A phenylalanine stands in the middle of a short strand of the bacterial oxygen regulatory protein NreC, offering its ring to a binder while its neighbours offer their backbone. Our binder is a 63-residue miniprotein. All the structures and binding outcomes here come from computation, and none has been measured.

Target: MAKIRVLLTDDHTLFRQGIRTLLSAENDMEVAGEAGNASDAVTVARQVRPDVVLMDIGMTGMSSFEATRIIRKERPETRVVFLSMYDDEDYLAECVDIGASGYVLKESPIDQLVTAIREVHRGGSFLSPRLLTRLVDDFRMQGRGPRQPRFGTLTKRELEILKMLAEGKSVKEIATGFELSVKTVEAHKFNLMRKLDIHNKAQLVQYAIQKKVIRLPEPIPGWG

Starting binder: MRKFKITSTLNEKINTVSFKIRDLETGETESIVVPLPDDLTSDEEKLKFIESLAEELLELFQQ

The two are predicted to dock like this:
Amino acid sequence: MAKIRVLLTDDHTLFRQGIRTLLSAENDMEVAGEAGNASDAVTVARQVRPDVVLMDIGMTGMSSFEATRIIRKERPETRVVFLSMYDDEDYLAECVDIGASGYVLKESPIDQLVTAIREVHRGGSFLSPRLLTRLVDDFRMQGRGPRQPRFGTLTKRELEILKMLAEGKSVKEIATGFELSVKTVEAHKFNLMRKLDIHNKAQLVQYAIQKKVIRLPEPIPGWG
Amino acid sequence: MRKFKITSTLNEKINTVSFKIRDLETGETESIVVPLPDDLTSDEEKLKFIESLAEELLELFQQ
Repeated sequence: MAKIRVLLTDDHTLFRQGIRTLLSAENDMEVAGEAGNASDAVTVARQVRPDVVLMDIGMTGMSSFEATRIIRKERPETRVVFLSMYDDEDYLAECVDIGASGYVLKESPIDQLVTAIREVHRGGSFLSPRLLTRLVDDFRMQGRGPRQPRFGTLTKRELEILKMLAEGKSVKEIATGFELSVKTVEAHKFNLMRKLDIHNKAQLVQYAIQKKVIRLPEPIPGWG
Repeated sequence: MRKFKITSTLNEKINTVSFKIRDLETGETESIVVPLPDDLTSDEEKLKFIESLAEELLELFQQ
């Protein structure tokens, strides 16, 4: 059974050496090459023809995204997994534009990196939650004008549910309105509250008013 | 409207969820693996996160 051939690209030598050691412990993969920068990664990829490239983001010189475009154009069967210190919004946008198959944070457990390599090699994807959310949000906005502002990290679905919750609709009413299960609406409610660090309905309503998602409650009855 | 089925599998050892999205007309399958946020502390919280993602993925695939 052929091993997955991996090219390691990172400008930090100790990190790269550590990853090489950890990947060498896996029976189904091998490190076929290394590069200290993105332009060298292009050169090495031509020579070793790897199955998967681990590509650090944020290296100086040639952009990792430009190097990826070159590598993928020259050998479309080569898959790229990006490595990043943080879920930077500009990096997420570039990953969506490229159609990245893999995106792993450097702080992630090694088993997640190994899983990502295996997954993208077999044609699947390994994506951070924020990258997936960005992909879905960009699809929902397809065919529109300039990109609309987002409320922090909320998905468009989460924003819709926030608005309805702040207007006093029950989870059951929201579920009926979107033709979703109650379980699904509860999941969205949990995620939006976690993302906003809010813990009760008063905070949710306050946030929604502050960000102009809803207007103030109706006037006192009989006032006119 | 194309119909898809999502199956999710939690891998607790590495704290990831694997989504398999099957096109019910063609039988073709897509696979997406997502790490769970570290701040999810209970099985209930993880299931809510997974359910939310599954809905978003279905929307993406169903147009």

Residues numbered above 100 belong to the target, and the rest to the binder. The phenylalanine is F126. The binder's third strand runs beside it, with S31 and V33 making backbone hydrogen bonds to S125 and L127. The binder's helix lies across P129, L132 and V136 and reaches a second target surface around A187. Each variant is compared with the parent, the best design up to that point.

The first variant changes F to L at position 49 and E to V at position 51, and is expected to make little difference. Both sit in the binder's helix. F49 touches P129, while E51 lies against K183, T184 and A187 and hydrogen bonds to T184. Neither replacement keeps a lasting contact. The binder settles differently and E56 finds T133, which may offset the losses. The parent stays.

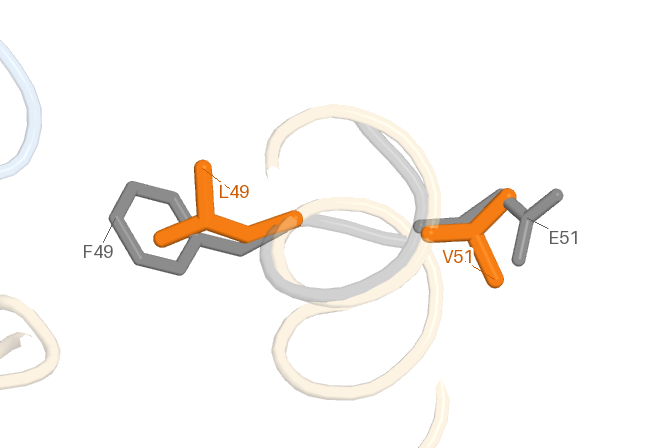
E51V and F49L, with the old binder laid onto the new pose, old side chains gray and new ones orange; target residues would be blue, but none is near enough to draw. Throughout, dashed lines are the polar contacts of just the one model drawn; the text counts only contacts that most of the models share.

With I to Y at position 32 and F to L at position 49, predicted binding is about level, so neither is kept. On the third strand, tyrosine covers S125 and L127 just as isoleucine does, suggesting spare room there. L49 again lets go of P129, but V-shaped branching or an aromatic ring at that spot is not the only way to cover the proline: as the binder moves, L53 comes up against it.

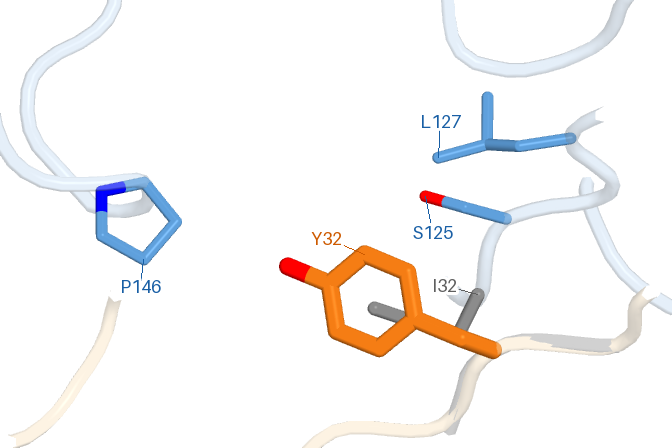
I32Y beside target S125, L127 and P146, with the old binder overlaid on the new pose.

Two changes in the helix, K to Y at position 48 and L to Y at position 57, are expected neither to help nor to hurt. Residue 48 keeps A187 and trades F190 for E186, and Y57 meets L132 as the leucine does. The rings seem to fit without adding much, and the parent is unchanged.

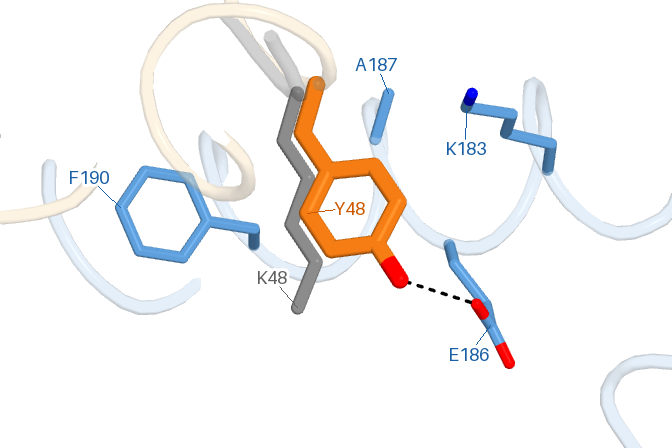
K48Y with target K183, E186, A187 and F190.

Changing L to V at position 40 and E to Q at position 56 is expected to help. The shorter loop residue V40 gives up F190 and R194. In the helix, E56 hydrogen bonds to T155 but sits near the like charge of E158; neutral Q56 bonds to T133 instead and keeps V136. The binder repositions, bringing R2 against A187 and into a hydrogen bond with N191. The T133 bond also appears in the earlier, level variants, so relief of repulsion or the new placement is a likelier explanation, though the two changes cannot be separated. This becomes the parent.

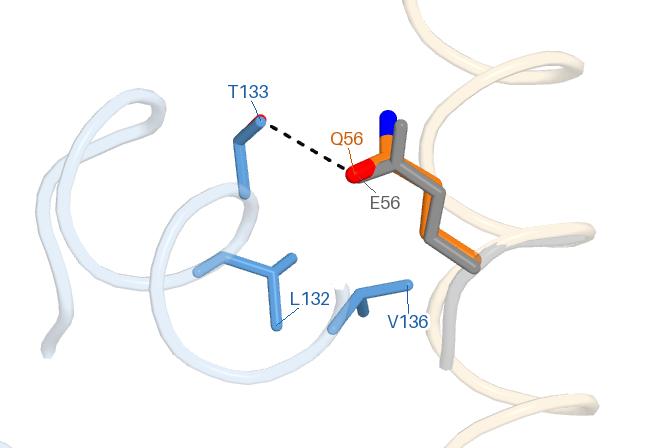
E56Q near target L132, T133 and V136, with the old binder superimposed on the new pose.

On the third strand, S to N at position 31 and V to T at position 33 are expected to hurt. The backbone pairing survives, but both side chains lose E119, which takes a hydrogen bond from S31 and touches V33. Threonine still meets F126, although it puts a hydroxyl where valine offers a methyl. Farther off, binder E30 loses a salt bridge to K195. Pairing alone seems insufficient without suitable side chains, and both changes are dropped.

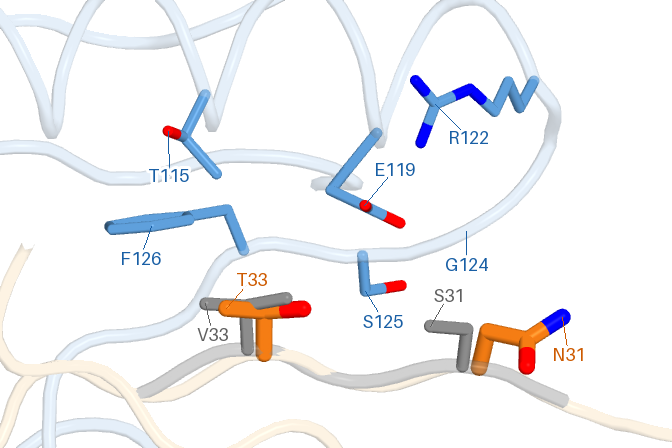
V33T and S31N among target T115, E119, R122, G124, S125 and F126.

The next variant carries I to V at position 14, L to V at position 53, A to T at position 54 and Q to N at position 63, a set expected to help. In its loop, V14 keeps D111 and the backbone bond to Q112, while its side-chain contact moves from T115 to Q112. V53 still touches L132, N63 still touches F139, and residue 54 stays off the target. An unfavorable approach of binder K20 to R122 disappears, but the contacts single out no cause. All four are carried forward.

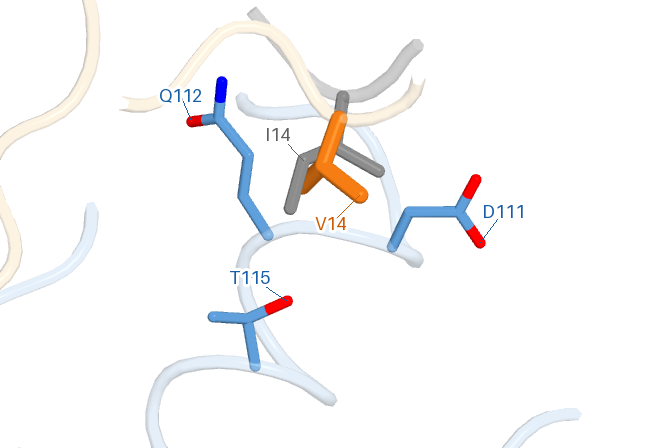
I14V with target D111, Q112 and T115.

No real change is expected from P to S at position 35 with Q to D at position 62. At the end of the third strand, proline lies against F126, S128 and P129. Serine keeps only F126 but adds a backbone hydrogen bond to L127, plausibly an even trade. Residue 62, in the helix, is clear of the target either way. The parent stands.

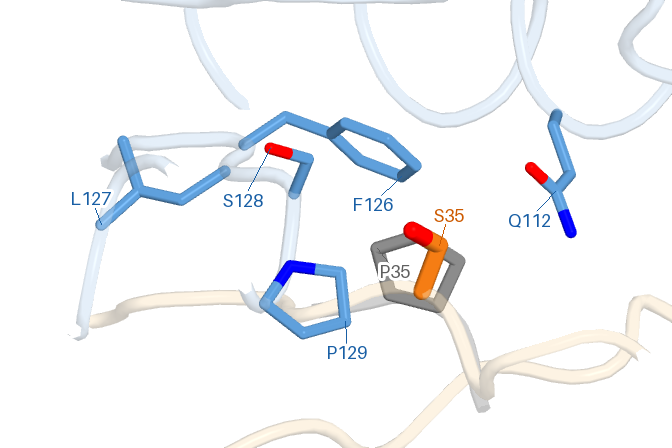
P35S alongside target Q112, F126, L127, S128 and P129.

R to K at position 2, together with E to M at position 30, is expected to hurt badly. Lysine preserves the charge near the binder's N terminus, but not the arginine's contact with A187 or its bond to N191. On the third strand, methionine cannot replace the salt bridge that E30 makes with R194 in this parent. Binder D23, E25 and T26 also lose contacts, so the grip on this whole target helix appears to loosen. Neither change is kept.

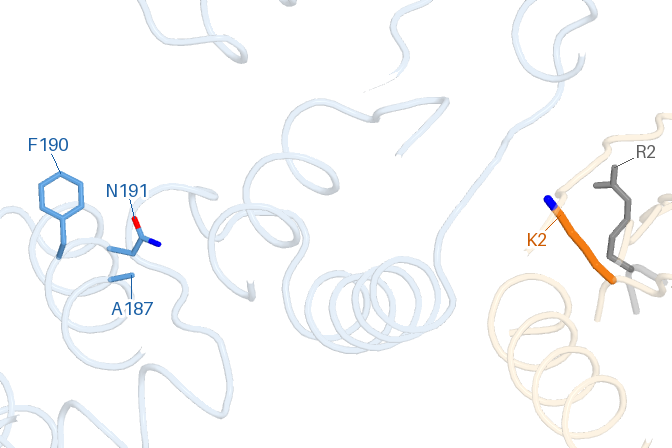
R2K facing target A187, F190 and N191.

When N goes to G at position 15 and E to D at position 25, the expected effect is negligible. Residue 15, on the second strand, bonds to Q112 through its backbone, which glycine can do too. The shorter D25, in a loop, loses A187 and the salt bridge to K183, and the bonds from R2 and D23 to N191 go as well. These exposed polar contacts seem to be worth little here. We keep the parent.

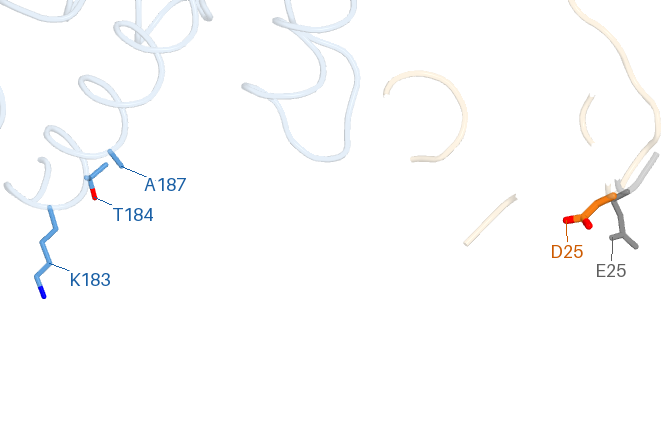
E25D near target K183, T184 and A187.

Combining E to A at position 28, V to I at position 34, F to V at position 49 and E to D at position 59 is expected to hurt a great deal. A28, on the third strand, loses T155 and H188, and V49 loses P129. D59 keeps the salt bridge to R140 but no longer lies against it or F139. I34 actually adds L127 and L132 to its contact with P129, so touching more is no guarantee of a better design. The blame cannot be assigned, and the set is discarded.

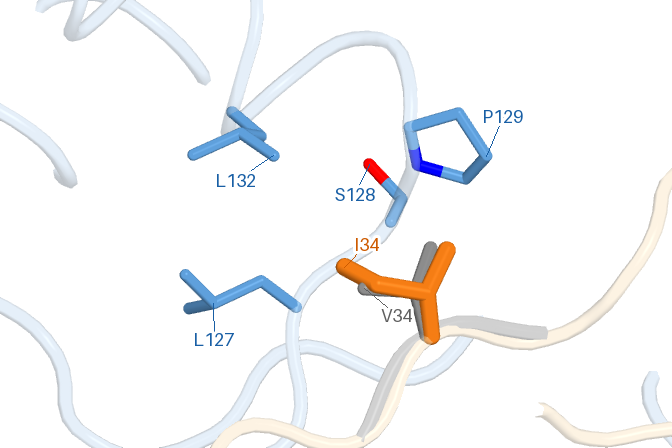
V34I against target L127, S128, P129 and L132.

The pairing of R to M at position 2 with Q to N at position 56 is expected to hurt. Methionine, like lysine before it, fails to hold A187 and N191, while N56 still touches V136. The visible loss is at position 2, hinting that arginine's long reach and hydrogen-bonding tip are useful, although it is never changed alone. The parent remains.

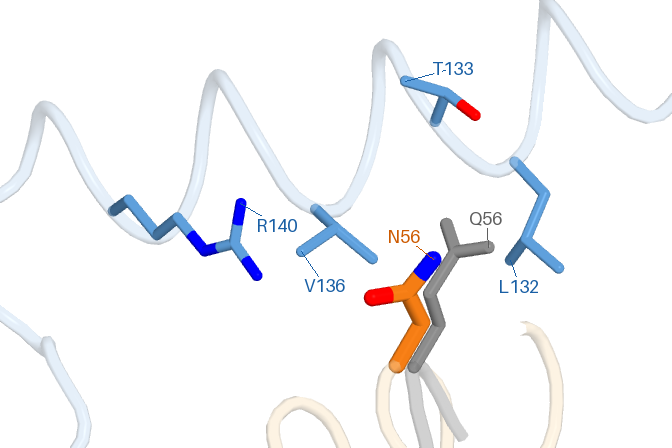
Q56N with target L132, T133, V136 and R140.

For V to G at position 34 and E to V at position 59, the expectation is that they hurt severely. Glycine gives up P129, only grazes F126, L127 and L132, and probably makes the pairing strand more flexible. V59 keeps F139 but has no charge for R140. The binder slips into a different position, and both changes are rejected.

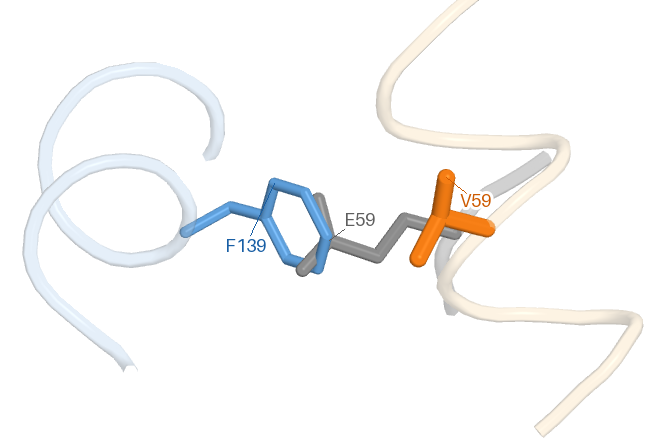
E59V next to target F139, with the old binder laid over the new pose.

V to N at position 14 and F to D at position 61 are likewise expected to hurt greatly. N14 keeps D111 and the backbone bond to Q112, and even gains a hydrogen bond to T115. F61, late in the helix, only brushes Q148, and D61 makes no lasting contact. The binder moves, but the local contacts do little to explain so large a drop. Replacing a ring with a charge may disturb the binder's own packing. The parent is retained.

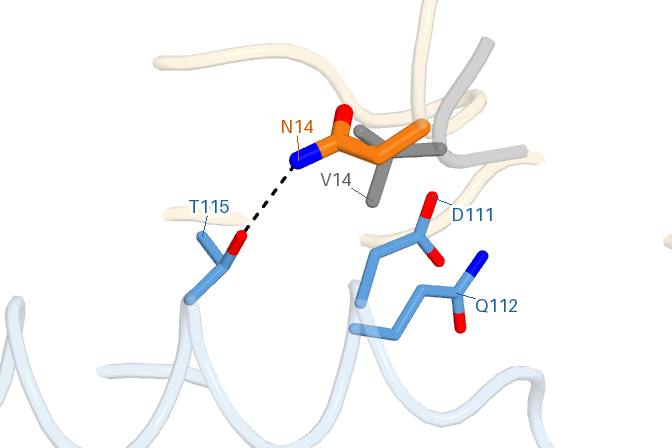
V14N with target D111, Q112 and T115, with the old binder overlaid on the new pose.

Changing K to R at position 5 and T to V at position 16 is expected to help. Residue 5, on the first strand, stays clear of the target. On the second strand, V16 touches Q112 and F126 just as threonine does, with nearly the same shape but a methyl in place of the hydroxyl. A less polar neighbour for the F126 ring is a reasonable explanation, though it is not tested alone. This is the new parent.

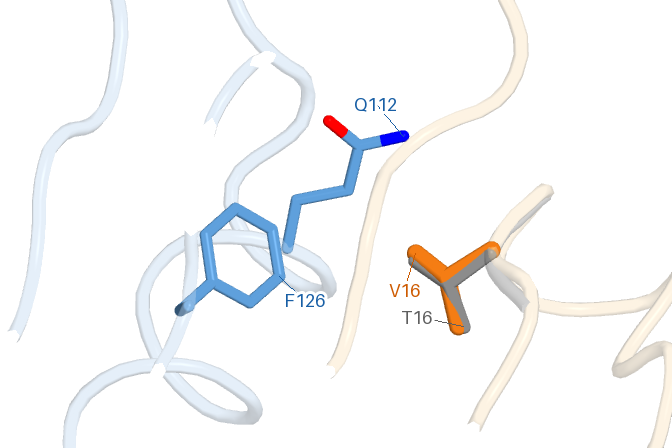
T16V against target Q112 and F126.

With V to T at position 34 and P to D at position 37, the variant is expected to hurt binding. Both residues still touch P129, and T34 adds a hydrogen bond to the backbone of L127. That may not repay the cost of bringing a hydroxyl and a charge against a nonpolar proline, and the loop also loses the rigidity of P37. Neither is adopted.

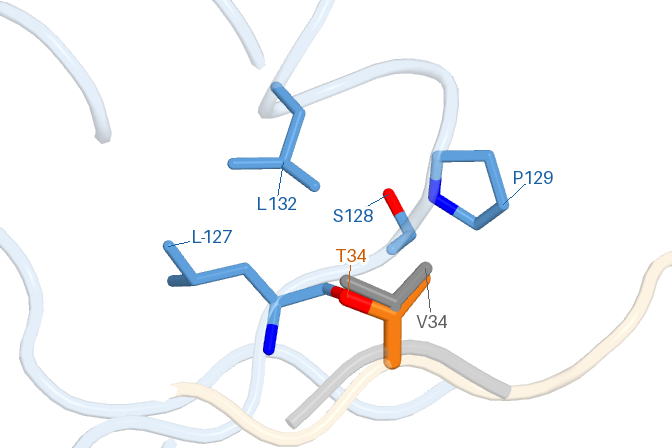
V34T beside target L127, S128, P129 and L132.

The best design overall is the parent that acquires R5 and V16, and it also carries V14, V40, V53, T54, Q56 and N63. It is predicted to bind far better than the start, with a confidently modelled interface.

Final binder: MRKFRITSTLNEKVNVVSFKIRDLETGETESIVVPLPDDVTSDEEKLKFIESVTEQLLELFQN

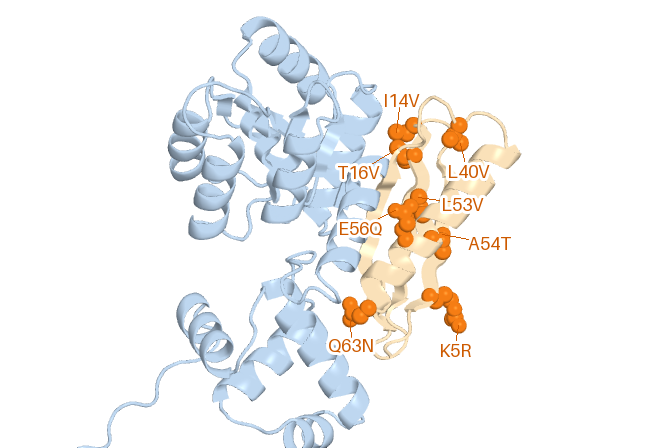
The whole final complex, with the target pale blue, the binder pale orange and side chains that differ from the start as orange spheres.

The predictions favor a binder that pairs its backbone with S125 and L127 through positions 31 and 33, with serine at 31 to reach E119 and compact nonpolar side chains, V16 and V33, around F126. They favor valine at 34 against P129, since larger, smaller and more polar replacements all appear in poorer variants, though always with other changes. The helix should offer nonpolar residues at 53, 57 and 60 to L132 and F139, a neutral glutamine at 56 for T133 and V136, and glutamate at 59 for R140. On the second surface, the favored arrangement has arginine at 2 against A187 and glutamate at 30 near R194 and K195. Positions 15, 25, 32, 35 and 48 look more forgiving.

The predictions argue against shortening E59 or removing its charge, against adding polar groups at 14, 33, 34, 37 or 61, and against counting on an extra hydrogen bond to pay for a poorer nonpolar fit.